# Side-chain swaps in a minibinder against 2-dehydropantoate 2-reductase

The target is 2-dehydropantoate 2-reductase from Lactobacillaceae.

Target sequence: MSKVVFNAVCNTLCTMFEIQMCQFIAYDGVREMARQLFDEAFDACERAGIYLIESCQEETDSVISISQAYKYHYPSMYQDFSKGRPTEVDYINGYIAKLGRAHDYICKTHEFVVHEVHLAETMRQFK

Starting binder: SKKEEVQKIIKKASTSLNRPIKSYEESAADDDDDDDDARERRGYYELLLFFRARLRRLSRLVSQ

All structures and binding effects here are computed predictions, not laboratory measurements.

## 1. K2E and L58R

Binder K2, in helix 1, touches target F126, and binder L58, in helix 2, touches target L119. Applied to the starting design, K2E and L58R yield a far looser predicted binder. No reliable pose emerges. Placing a charge against a hydrophobic leucine may be costly, but neither swap is tested alone.

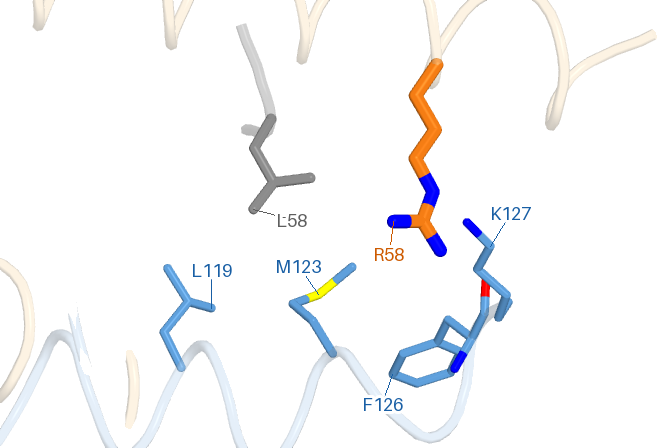
L58R near target L119 and M123, overlaid on the earlier pose, with the old side chain gray, the new one orange and target residues blue. Each close-up shows one of several predicted models, with close polar atoms joined by dashes; only those that persist from model to model count as bonds in the text.

## 2. E40H and F51S

In helix 2, binder E40 forms a salt bridge with target R31 and hydrogen-bonds to the G29 backbone, close to the like-charged D28. Binder F51 rests against target M16, F17, F112 and E116. E40H with F51S greatly weakens predicted binding. The binder's placement becomes uncertain, possibly because serine cannot fill the ring's largely hydrophobic site.

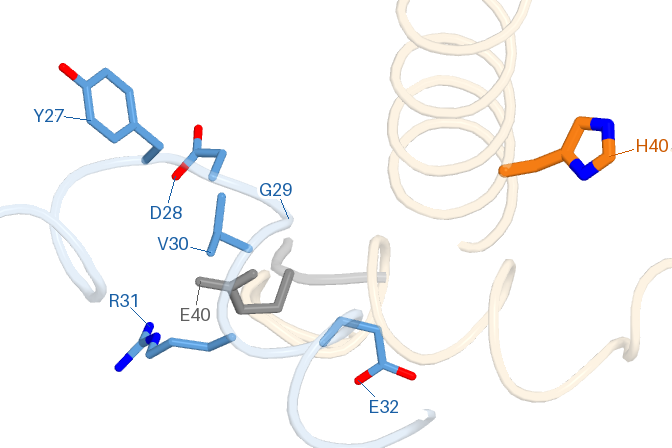
E40H near target D28, G29 and R31, overlaid on the earlier pose.

## 3. V6L and K12Q

Along helix 1, binder V6 contacts target M123 and F126, while binder K12 lies against target H115. Swap in V6L and K12Q and the binder ends up much weaker in the prediction. Without a dependable pose, the loss cannot be traced to either swap.

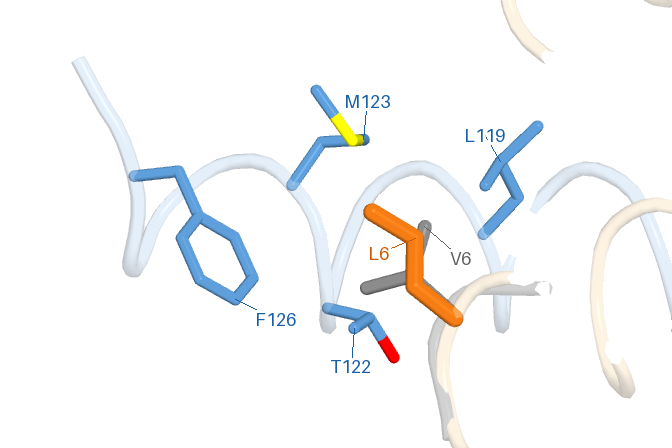
V6L near target M123 and F126.

## 4. S16Q and F51R

Binder S16, in helix 1, and binder F51 both touch target F112. Compared with the running best, S16Q and F51R produce far looser predicted binding. The complex has no trustworthy geometry. Arginine may suit the hydrophobic site poorly, though glutamine could also contribute.

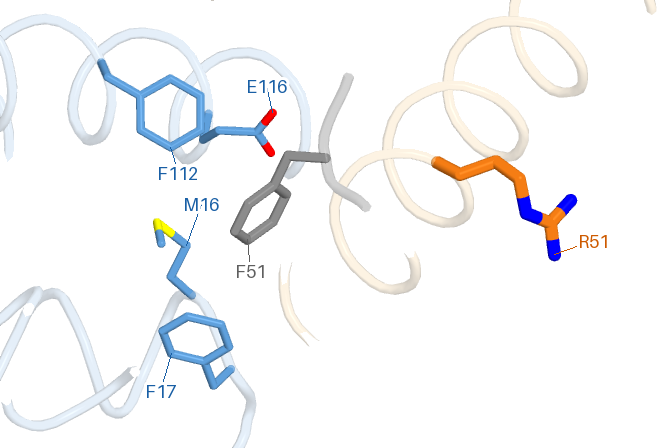
F51R near target M16, F17, F112 and E116, overlaid on the earlier pose.

## 5. I9F and F51L

Binder I9, in helix 1, meets target L119, and binder F51 adjoins target F17 and F112. With I9F and F51L present, the binder's hold is expected to loosen sharply. No credible pose results. Both swaps stay hydrophobic, suggesting that shape matters at one or both sites.

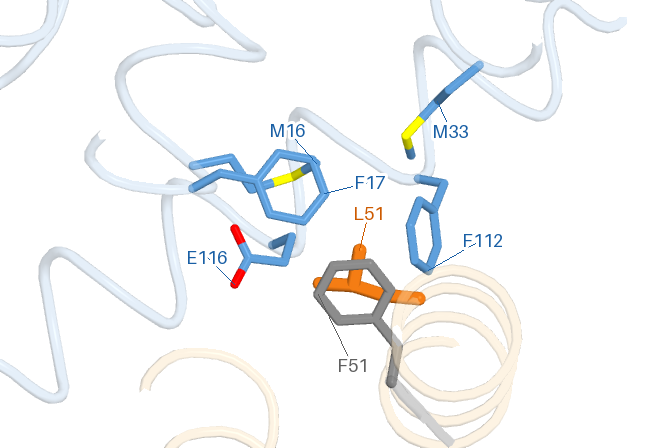
F51L near target M16, F17 and F112.

## 6. E40L

Binder E40 pairs with target R31 but also sits near the acidic D28. E40L yields a tighter predicted binder and becomes the running best. Leucine lies against target D28 and E32, and removing charge repulsion plausibly outweighs the lost salt bridge. Elsewhere, binder R19 reaches target I106 and binder Y44 hydrogen-bonds to target T109, although binder R41 approaches the like-charged target R35.

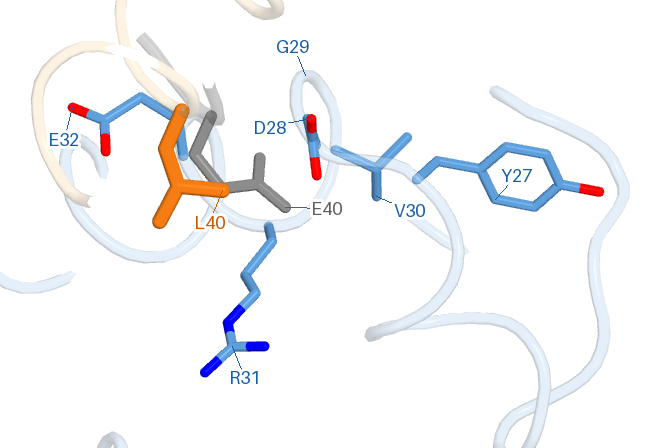
E40L near target D28, R31 and E32.

## 7. S16W and L58V

Binder S16 touches target F112, and binder L58 now spans target L119 and M123. S16W with L58V greatly weakens predicted binding. Tryptophan contacts target K108, T109 and F112 and hydrogen-bonds to the K108 backbone, while valine keeps only M123. Binder I9, A13 and R19 lose contacts as others form, so the bulky ring may displace helix 1. The shorter valine could also be responsible.

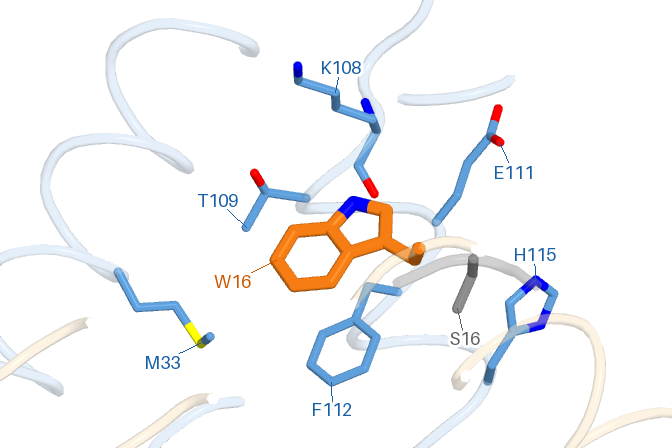
S16W near target K108, T109 and F112.

## 8. L40K

Binder L40 rests against target D28 and E32. Swap in L40K and the modelled binder ends up much weaker. Lysine retains D28, loses E32 and brings a positive charge near target R31. With both acidic and basic neighbours, this position seems to suit neither charge.

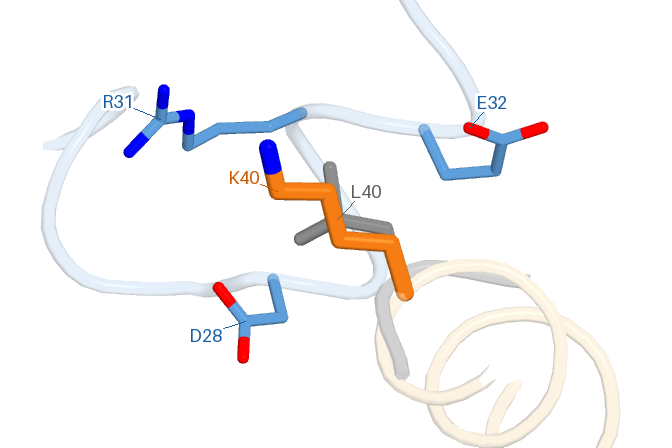
L40K near target D28, R31 and E32.

## 9. L40S and S63A

Binder L40 covers target D28 and E32, whereas binder S63, at the end of helix 2, has no consistent target contact. Compared with the running best, L40S and S63A produce looser predicted binding. Serine reaches only D28, and A63 stays off the interface. Binder Y24 gains hydrogen bonds to target E32 and Q36, but binder Y44 and L47 lose contacts. Reduced bulk at position 40 is the likelier cause.

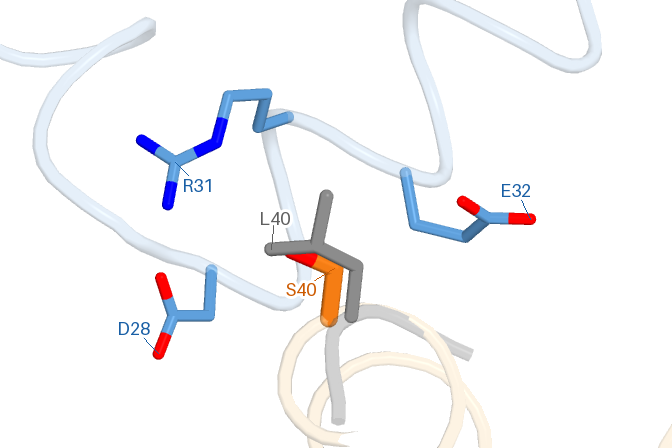
L40S near target D28 and E32.

## 10. R39Y and L47Y

In helix 2, binder R39 forms a salt bridge with target D28, and binder L47 contacts target F17 and G29. With R39Y and L47Y present, the predicted hold loosens sharply. The pose is unreliable. Losing the charge pair, crowding the leucine's site, or both could be the cause.

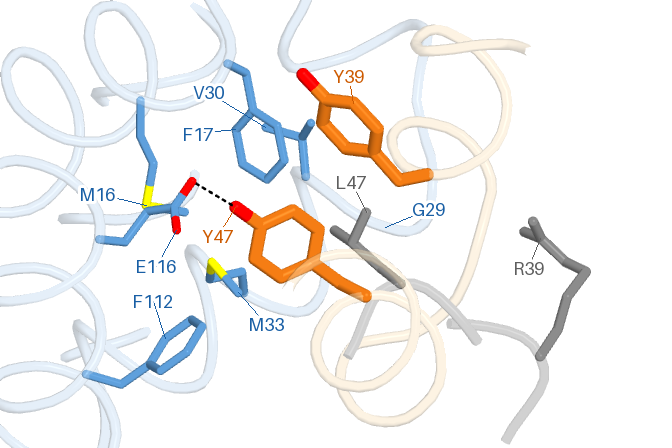
L47Y and R39Y, shown with target F17, G29 and M33.

## 11. L58Y

Binder L58 sits against target L119 and M123. L58Y yields a far looser predicted binder. Tyrosine keeps both partners, and binder V6 and V62 gain contacts. However, binder I9 loses target T122, and binder K12 and A13 lose target H115. The larger ring may shift how the helices sit on the target.

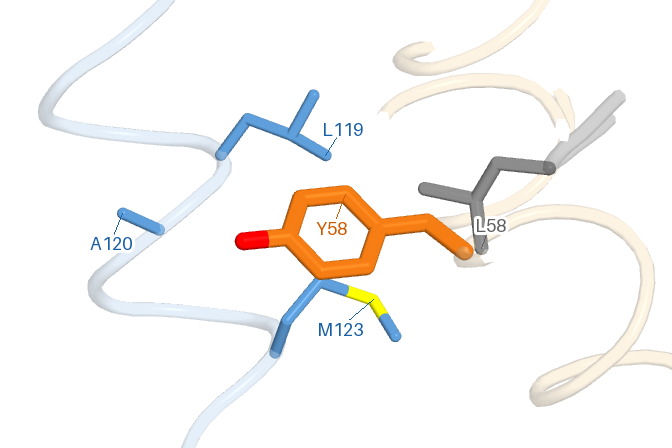
L58Y near target L119 and M123.

## 12. R39H and R41K

Binder R39 pairs with target D28, while binder R41 touches target E32 near the like-charged R35. R39H with R41K weakens predicted binding. Histidine only grazes D28, whereas lysine keeps both the E32 contact and the repulsion. The lost salt bridge is therefore the more probable explanation.

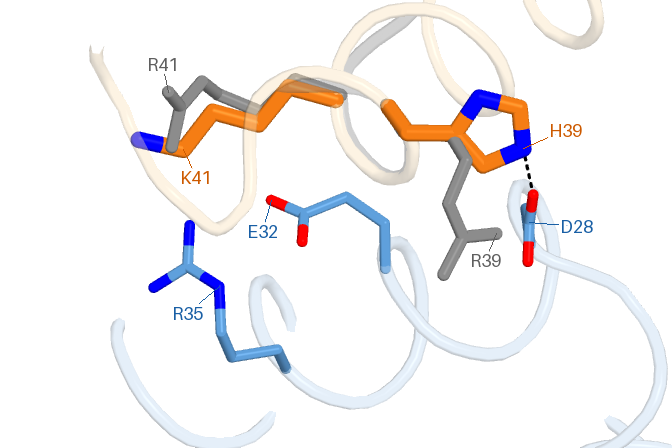
R39H and R41K, shown with target D28, E32 and R35.

## 13. F51R

Binder F51 occupies the site lined by target M16, F17, F112 and E116. Swap in F51R alone and the binder ends up much weaker in the prediction, with no dependable pose. This swap is thus enough to disrupt the modelled complex. Any attraction to E116 apparently cannot replace the ring's hydrophobic packing.

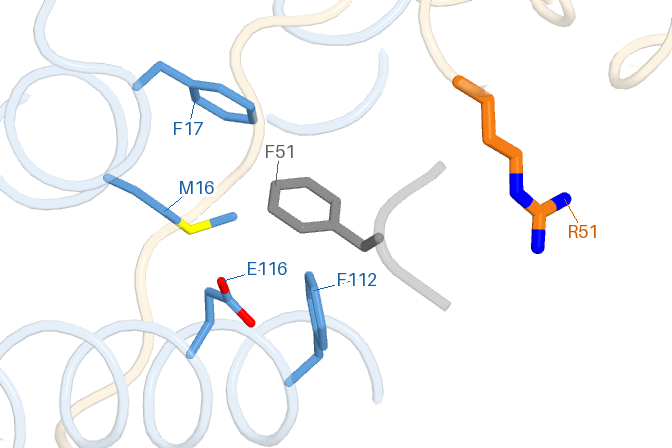
F51R near target M16, F17, F112 and E116, overlaid on the earlier pose.

## 14. V6L and Y44F

Binder V6 now touches only target F126. Binder Y44, in helix 2, contacts target E32, M33 and Q36 and hydrogen-bonds to T109. Compared with the running best, V6L and Y44F produce tighter predicted binding, and both are carried forward.

The longer leucine reaches target M123 as well as F126. Phenylalanine keeps the ring contacts, so the hydrogen bond appears dispensable. Neither swap can be credited alone, but this result casts suspicion on K12Q in variant 3, whose background differs.

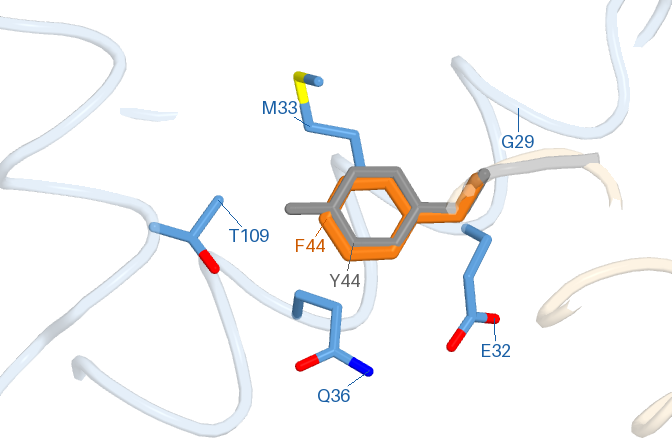
Y44F near target E32, M33, Q36 and T109.

## 15. K3R

Binder K3, early in helix 1, only brushes target F126. With K3R present, the predicted grip holds about steady, and the running best is unchanged. Arginine makes no lasting contact, consistent with a peripheral position.

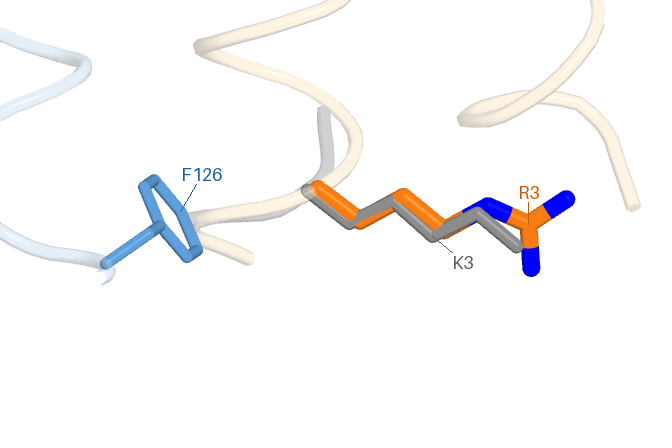
K3R near target F126.

## 16. R19Y

Binder R19, in helix 1, touches target I106 and K108 near the like-charged R101. R19Y yields a looser predicted binder. Tyrosine keeps both contacts and removes the repulsion, while binder S23 loses target K108. These changes do not clearly explain the decline.

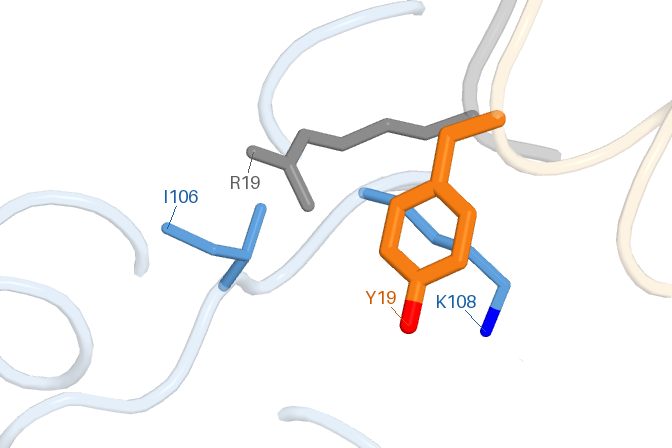
R19Y near target I106 and K108.

## 17. K2W and F51V

Binder K2 lies against target F126, and binder F51 against target M16, F17, F112 and E116. K2W with F51V greatly weakens predicted binding, leaving no reliable pose. Valine probably underfills the phenylalanine's site, although tryptophan may share the blame.

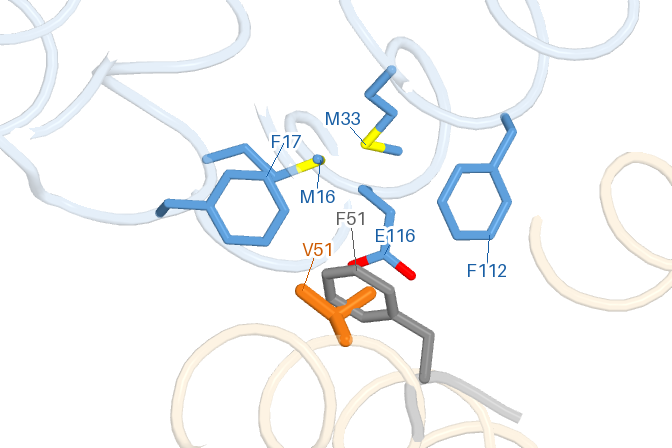
F51V near target M16, F17 and F112.

## 18. P20V and G43A

Binder P20, in helix 1, contacts target K108, and binder G43, in helix 2, skims target D28 and G29. Swap in P20V and G43A and the modelled binder ends up stronger, becoming the running best.

Valine keeps K108, and alanine settles against D28. Binder E5, K12 and S16 gain contacts with target T122, H115 and E111, respectively, while binder R19 loses target I106. Replacing proline and glycine may steady the helices, though the two effects are not separated.

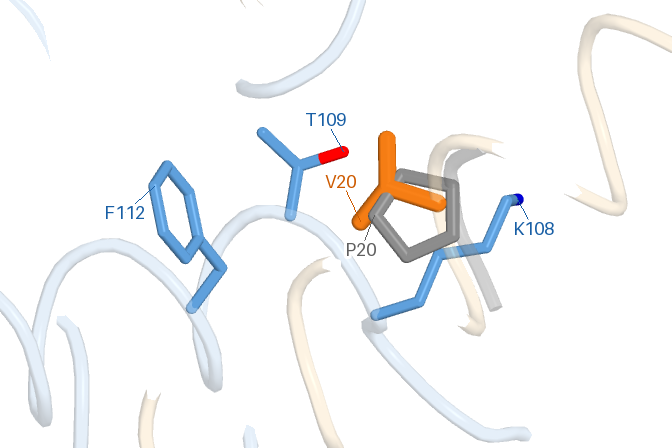
P20V near target K108, T109 and F112.

## The best design and what the target favors

The best design carries V6L, P20V, E40L, G43A and Y44F. It is predicted to bind far better than the start, with a confidently modelled interface.

Final binder: SKKEELQKIIKKASTSLNRVIKSYEESAADDDDDDDDARLRRAFYELLLFFRARLRRLSRLVSQ

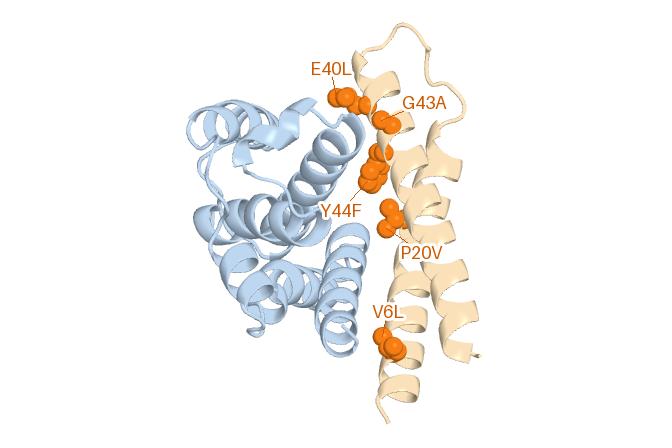
The final complex, with the target pale blue, the binder pale orange and side chains that differ from the start as orange spheres.

The predictions favor a hydrophobic core around binder F51, facing target M16, F17 and F112. Every variant replacing that ring fares far worse, though only arginine is tested alone. Binder leucines suit position 47, against target F17, and position 58, against target L119 and M123. Binder L6 and I9 extend this surface across target L119 to F126, with binder K12 and a small residue at 16 beside target H115.

Near target D28 and E32, the predictions favor an uncharged leucine at binder position 40, arginine at 39 for its salt bridge, and an aromatic ring at 44. Arginine is also preferred to tyrosine at 19, where it finally pairs with target E111. Valine at 20 and alanine at 43 are favored as a pair.

The modelled results argue against a charge at binder position 40, arginine at 51 and tyrosine at 58. Less certainly, they also disfavor smaller side chains at 40, 51 and 58, and bulkier ones at 16 and 47.